# Side-chain replacements in a nanobody modelled against a streptococcal OmpR/PhoB-type domain

Target, an OmpR/PhoB-type domain-containing protein from Streptococcus: MDLGDLVIYHVTHEVHIGDRSLELTVKSFELLWILASNPERAFSKTELYEKVWQEEYVDDSNTLNVHIYALRQELTKYTNSNTPAIKTVWGLGYKMERPRD

Starting binder, a 122-residue nanobody (VHH): QVQLQESGGGLVQAGGSLRLSCAVSGSTFPIIFVDWYRQAPGKQRELVASLEGDTIADYADSVKGRFTITRDNAKNTVYLQMNSLKPEDTAVYYCHARSYDLSRYILKGQYWGQGTQVTVSS

Modelled complex:
């Protein structure tokens, strides 16, 4: 699957931005896959957490938020590519923006 | 030890502006989440604005368009710019920070400042 310079191989759990390979944990990969597979779709924190952790969301430890933070850092590490961004939807959760061009 | 020092509170007339600061020191782990809360007399503490890293995560509906949360990583300081202040904004404002071990996705600590009083007169 391609979204701008972001390329994801779900079968092999491989993620590339241009020539670079990203090393992601299983949870971070699944978050990226859900978001990137549905560009512009806003996901609630509850929905993302339950899809990836497969357990009831409990608003206590910011587990999802920390994984989103870490994933953003990896996606924005190099700024000269056509890389999609994860945007916060205030009061709801997150979405992946389609890259511009 | 991790310390949060709020400053910038005071007395201001309605329609005025204040900028609160929350300076963070002593942390060996990244401070990832920083929030501003407020508590008016006789009311529960409520979230005002929230940052996730450098990204705005939320604002309370009552302050949207009037308050802005920002972060200066070089100074380890988070700001709350408060414009068009109303008497209803009168409260003690608290900074809340959370640090994480990102290699293990583990919360390392939660920290509160002592608070700074904001009083808005009509």

The site centres on a target helix carrying Asn62, Asn65, Val66, His67, Tyr69, Ala70 and Arg72, with Tyr94 on a nearby strand and Thr25 and Trp90 in loops. The nanobody's CDR1 and CDR3 loops lie against the helix, while CDR2 also reaches Trp90 and Tyr94. Residues are numbered sequentially along each chain, rather than by an antibody scheme.

All structures here are models, and every effect on binding is predicted from them, not measured. Each trial is built on, and compared with, the best design so far.

## Trial 1: E52M + Y100F

With both replacements, predicted binding is improved. In CDR2, Glu52 gives up a salt bridge to target Lys45 and hydrogen bonds to Asn65 and Tyr94, and Met52 lies against Tyr69 and Arg72 instead. In CDR3, Phe100 lacks the tyrosine's hydrogen bond to the target's Ser61 backbone, but keeps Val66 and adds Asn62.

The whole nanobody also shifts. Its Leu47 meets target Trp90, Asp58 hydrogen-bonds to Thr88, and Ile56 takes over from Thr55 at Arg72 while losing a backbone hydrogen bond to Trp90. Nonpolar contact may suit this surface, although neither replacement can be credited alone. Both are carried forward.

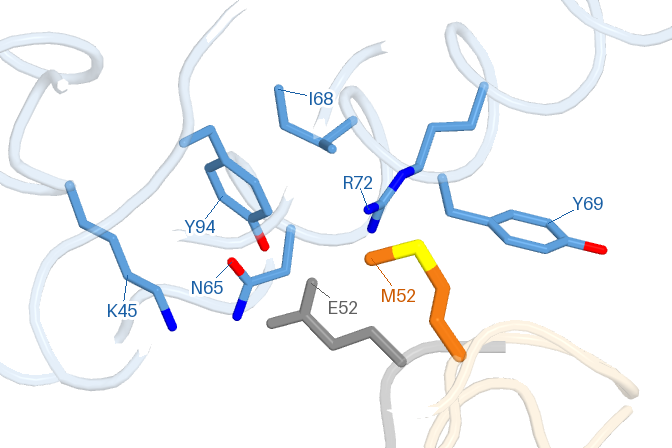
E52M beside target Lys45, Asn65, Tyr69, Arg72 and Tyr94, with the old side chain in gray, the new one in orange and target residues in blue. Dashes in these pictures mark polar contacts in a single prediction; only those that persist from model to model count as bonds in the text.

## Trial 2: Y59F

This replacement is predicted to weaken binding. Tyrosine and phenylalanine at this CDR2 position both only graze target Trp90, so the contacts do not explain the cost of removing the hydroxyl. Tyr59 stays.

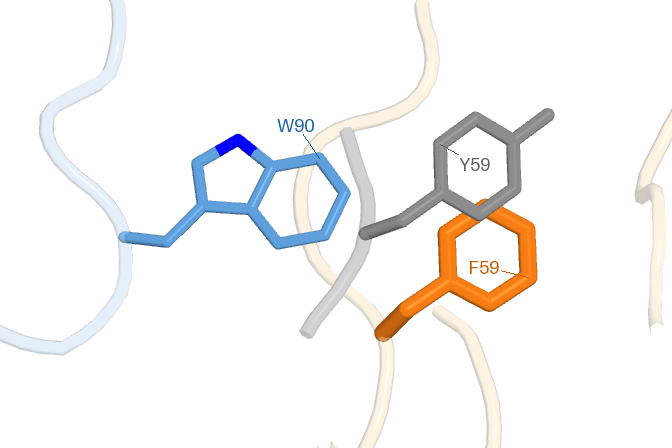
Y59F near target Trp90.

## Trial 3: Y105R

The Arg105 variant is expected to be a much weaker binder. In CDR3, Tyr105 lies across target Thr25, Val66, His67 and Ala70, whereas with arginine the nanobody cannot be placed reliably. A flexible, charged chain is probably a poor substitute for a broad ring on this largely uncharged patch. Tyr105 is retained.

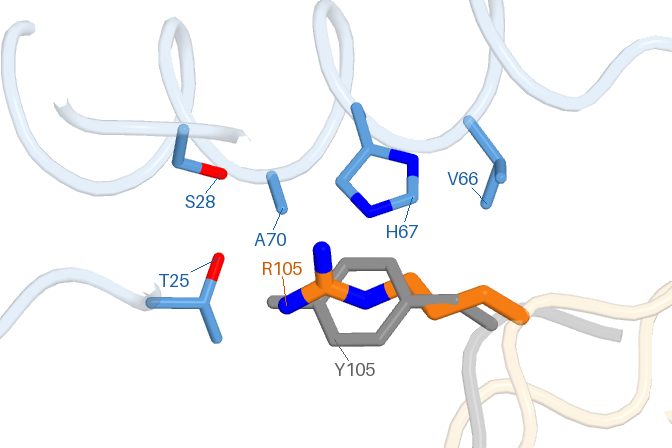
Y105R among target Thr25, Val66, His67 and Ala70.

## Trial 4: D58Y + F100Y

Predicted binding is greatly reduced, and no dependable arrangement of the complex emerges. The pair removes CDR2 Asp58, which hydrogen-bonds to target Thr88 and rests against Trp90, and returns a hydroxyl to the CDR3 ring at Asn62 and Val66. Because the starting design accommodates Tyr100, the bulky Tyr58 is the likelier cause, but it is not tested alone. Neither replacement is kept.

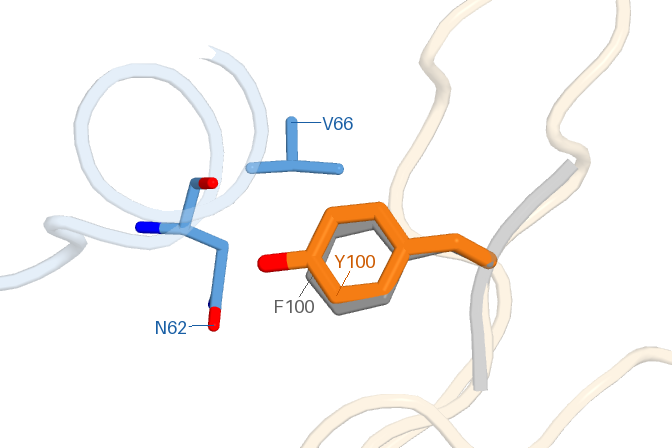
F100Y beside target Asn62 and Val66, with the variant laid onto the earlier design's pose.

## Trial 5: L102P

The modelled interaction gets far weaker with proline here. Leu102 in CDR3 contacts the ring of target Tyr69, and the variant has no trustworthy binding position. Proline restricts the backbone and lacks an amide hydrogen, so it may distort the loop as well as shorten the side chain's reach. The replacement is dropped.

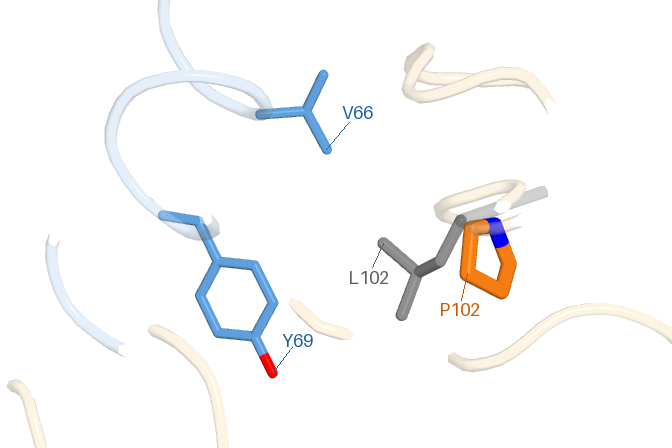
L102P near target Val66 and Tyr69, with the variant superimposed on the earlier design's pose.

## Trial 6: F33Y + M52E

Together, these leave predicted binding essentially unchanged. In CDR1, Phe33 touches target Asn65, Val66 and Tyr69; Tyr33 keeps only Asn65, but hydrogen-bonds to its backbone. Glu52 stays against Tyr69 and Arg72 and forms a salt bridge with the latter, while binder Asp58 loses its hydrogen bond to Thr88. The gains and losses may cancel. The best design so far keeps Phe33 and Met52.

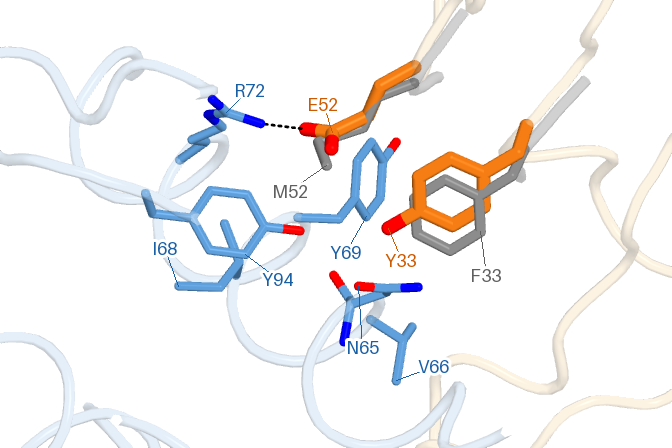
F33Y + M52E with target Asn65, Val66, Tyr69 and Arg72.

## Trial 7: I32H

Histidine at this CDR1 position is predicted to weaken binding sharply. Ile32 offers a nonpolar surface to target Tyr69, and with the more polar imidazole ring the nanobody's placement becomes uncertain. The contact may require an aliphatic side chain, although a single substitution cannot distinguish polarity from shape. Ile32 remains.

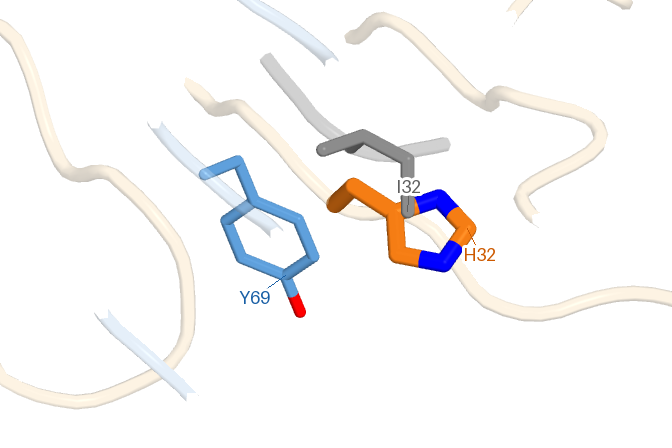
I32H next to target Tyr69.

## Trial 8: L107R

A much weaker binder is expected from this replacement. Leu107 in CDR3 sits against target Asn62, and the arginine variant yields no reliable model of the complex. That modest contact hardly accounts for so large an effect, so the leucine may also help to support the loop. It is left in place.

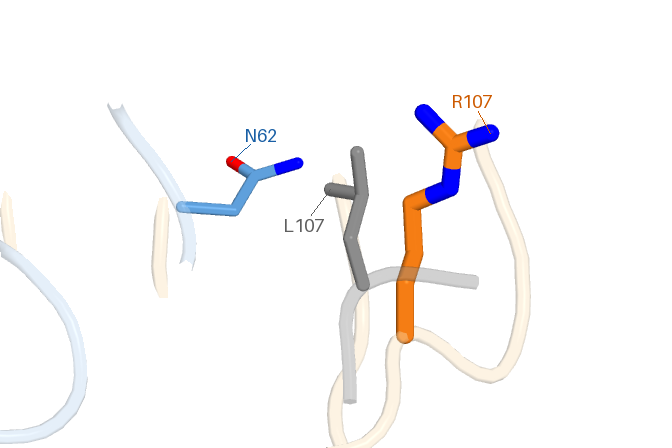
L107R next to target Asn62.

## Trial 9: L102M

The modelled interaction gets stronger. Met102 preserves the leucine's contact with target Tyr69 and also reaches Val66, while binder Met52 now touches Tyr94. Methionine remains hydrophobic but is unbranched and flexible, which may let it settle more comfortably against the helix. The contacts alone do not establish which change matters. Met102 joins the best design so far.

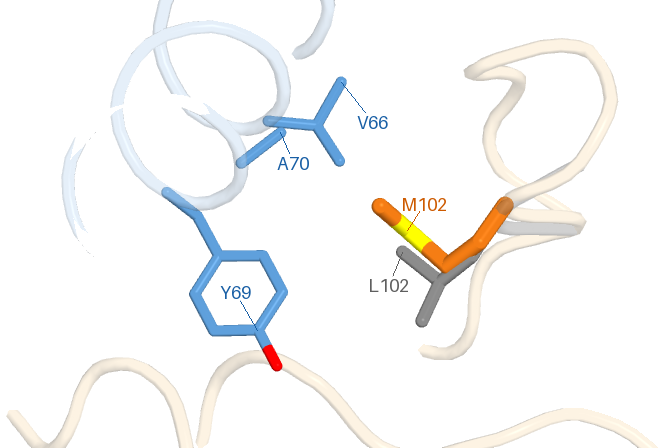
L102M facing target Val66, Tyr69 and Ala70.

## Trial 10: M52K

With lysine, predicted binding is severely reduced. Met52 lies among target Tyr69, Arg72 and Tyr94, and the variant finds no convincing fit. Lysine is similarly long and flexible, but would put a positive charge between aromatic rings and close to Arg72, where repulsion and the loss of surrounding water could both be costly. Met52 is kept.

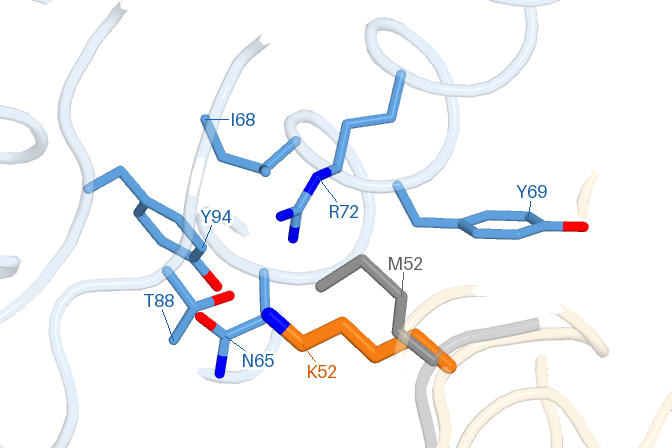
M52K near target Tyr69, Arg72 and Tyr94, with the variant laid onto the earlier design's pose.

## Trial 11: Y105N

Asparagine here is predicted to weaken binding greatly, and the modelled placement is again unreliable. A short polar amide is unlikely to cover the stretch that Tyr105 spans, from target Thr25 to Val66, His67 and Ala70. Since neutral asparagine fares as poorly as arginine, the lost ring is a more plausible explanation than charge alone. The tyrosine stays.

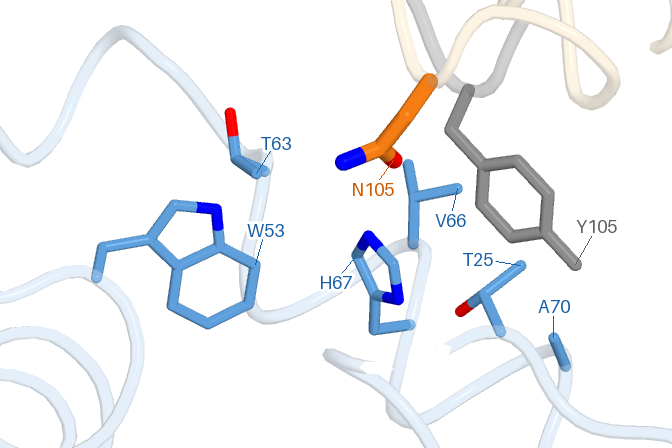
Y105N with target Thr25, Val66, His67 and Ala70.

## Trial 12: I56W

The Trp56 variant is expected to be a stronger binder. In CDR2, Ile56 touches only target Arg72, whereas tryptophan extends along the helix over Tyr69, Arg72, Gln73 and Thr76. Binder Met52 also gains contact with Ile68. The broad indole ring probably helps by covering more surface, and its flat face is well suited to lying against arginine. Trp56 is carried forward.

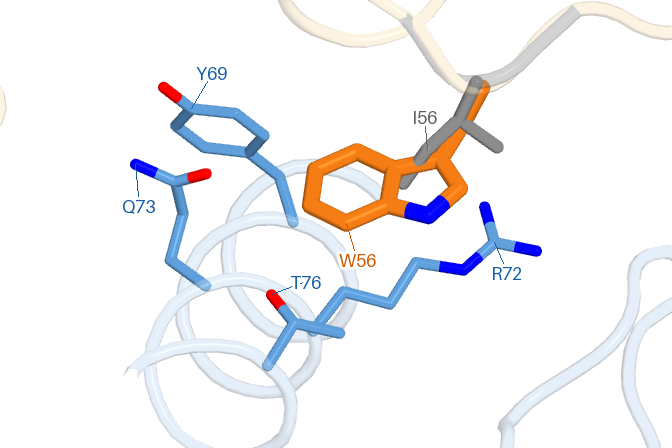
I56W alongside target Tyr69, Arg72, Gln73 and Thr76.

## Trial 13: Y59M

Predicted binding is about the same. Like the tyrosine, Met59 makes only glancing contact with target Trp90. An aromatic ring therefore appears unnecessary here, though the contacts do not show why methionine is tolerated when phenylalanine carries a penalty. With no clear gain, Tyr59 is retained.

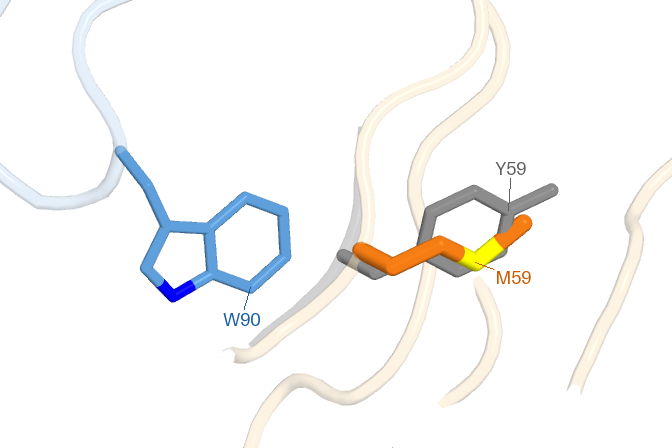
Y59M near target Trp90.

## Trial 14: Y105T

The modelled interaction gets weaker. Thr105 still touches target His67, but loses the tyrosine's contacts with Thr25, Val66 and Ala70. The penalty is smaller than for arginine or asparagine, perhaps because threonine's methyl group preserves a little nonpolar contact, yet the side chain seems too small to span the patch. Tyr105 remains in the best design so far.

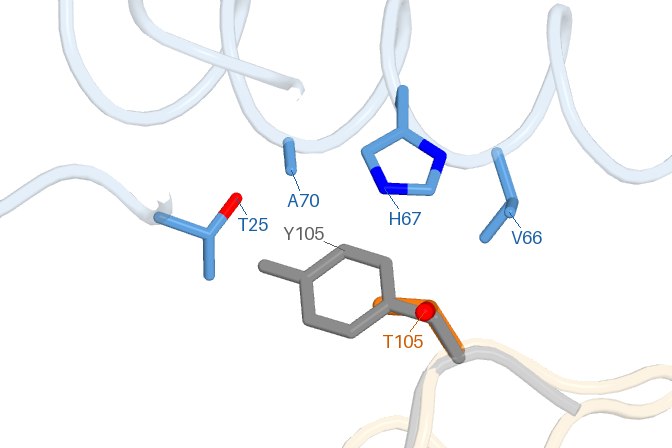
Y105T beside target Thr25, Val66, His67 and Ala70.

## Trial 15: F33I + D58E

This pair is predicted to weaken binding. Ile33 merely brushes target Asn65, where the phenylalanine lies against both Asn65 and Val66. Glu58 stays in contact with Thr88 and Trp90, but the longer acid does not reproduce the aspartate's hydrogen bond to Thr88. Binder Met52 also trades Tyr94 for Asn65. Either replacement could be responsible, and both are discarded.

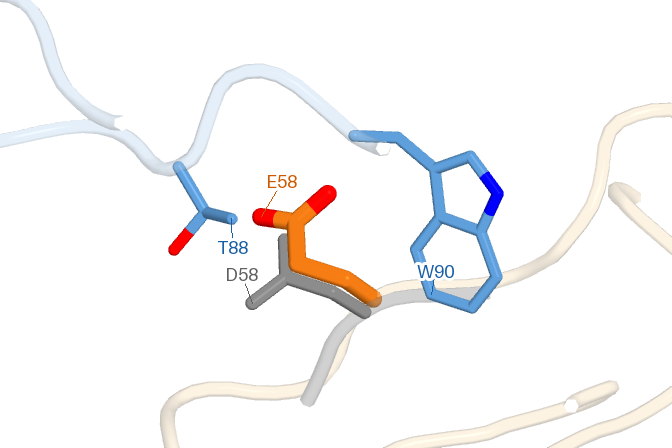
D58E beside target Thr88 and Trp90.

## Trial 16: M52E

With glutamate introduced on its own, predicted binding is reduced. Glu52 keeps target Tyr69 and Arg72 and makes a salt bridge to the arginine, but loses the methionine's contacts with Ile68 and Tyr94. As in trial 6, binder Asp58 no longer hydrogen-bonds to Thr88.

The salt bridge apparently does not repay these losses. The neutral result in trial 6 may reflect the accompanying Tyr33, or the fact that Met52 had fewer neighbours to lose in that design. Met52 stays.

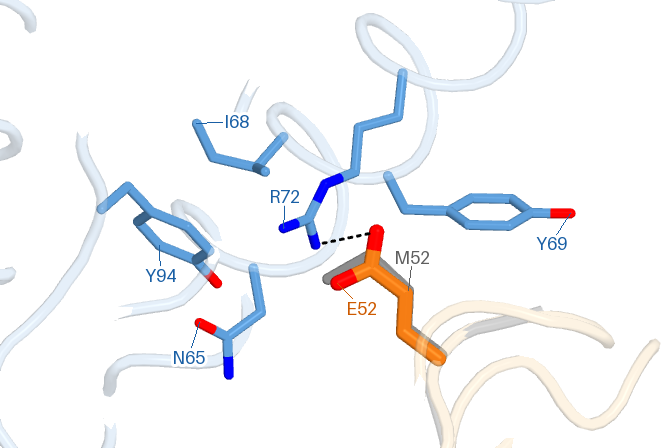
M52E among target Ile68, Tyr69, Arg72 and Tyr94.

## Trial 17: F33A + L107F

The double variant is expected to be a far weaker binder, and its position on the target is uncertain. Alanine removes the CDR1 ring that meets target Asn65 and Val66, while phenylalanine adds bulk where CDR3 Leu107 meets Asn62. A gap at one position, crowding at the other, or both could be the cause. Neither replacement is adopted.

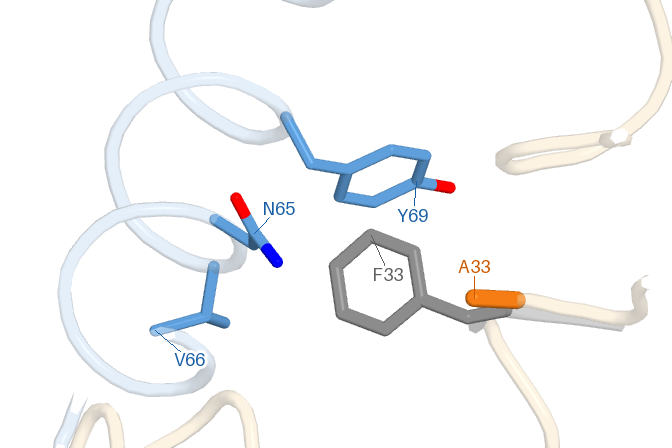
F33A facing target Asn65, Val66 and Tyr69.

## Trial 18: M102I

Isoleucine leaves predicted binding effectively unchanged. Ile102 holds on to target Tyr69 but no longer reaches Val66. This suggests that the Val66 contact is dispensable and does not by itself explain methionine's advantage over leucine in trial 9. Met102 is kept.

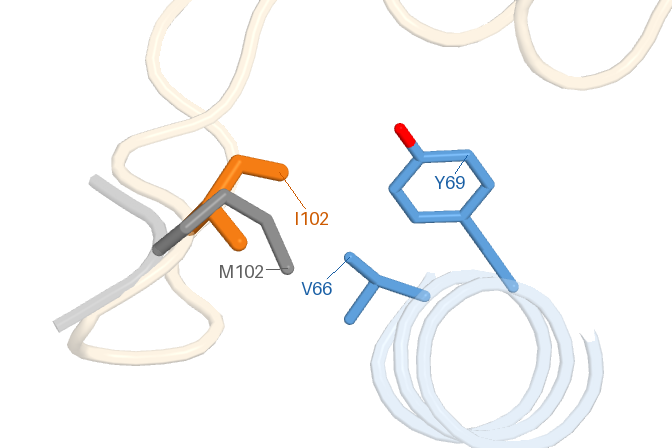
M102I beside target Val66 and Tyr69.

## The final design

The best design overall is that of trial 12, carrying E52M + I56W + Y100F + L102M. It is expected to be a much stronger binder than the starting nanobody, and its interface is modelled with confidence, although real binding is untested.

Final sequence: QVQLQESGGGLVQAGGSLRLSCAVSGSTFPIIFVDWYRQAPGKQRELVASLMGDTWADYADSVKGRFTITRDNAKNTVYLQMNSLKPEDTAVYYCHARSFDMSRYILKGQYWGQGTQVTVSS

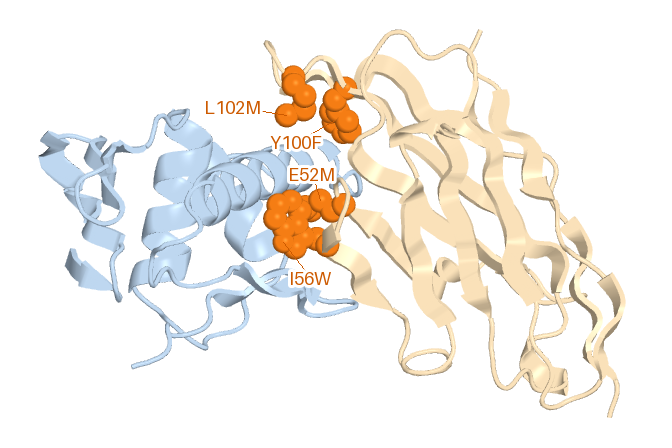
The whole final complex, with the target in pale blue, the binder in pale orange and the side chains that differ from the start as orange spheres.

## What this target wants from a binder

The predictions favor broad nonpolar and aromatic coverage of the target helix from Asn62 to Thr76. Target Tyr69 is the hub, surrounded by binder Ile32, Met52, Trp56 and Met102. Binder position 52 does best with methionine, which also reaches Ile68, Arg72 and Tyr94. Position 56 benefits from a large ring extending to Gln73 and Thr76, and position 102 accepts methionine or isoleucine about equally.

Around target Val66, the models favor aromatic side chains. Binder Tyr105, spanning Thr25, Val66, His67 and Ala70, outperforms every substitute tried. Phe33 and Phe100 lie against the same part of the helix, though they are changed only in pairs of replacements and the evidence for them is less direct.

Polar contacts complete the modelled interface, with binder Asp58 hydrogen-bonding to target Thr88 and Arg98 to Asn62. Binder Leu107 also rests on Asn62, while Leu47, Ser50, Asp58 and Ala60 surround target Trp90.

The predictions argue against positive charge at binder positions 52, 105 and 107, histidine at 32, phenylalanine at 59, proline at 102 and small side chains at 105. They also favor keeping the nonpolar contacts at position 52 over exchanging them for a salt bridge to target Arg72.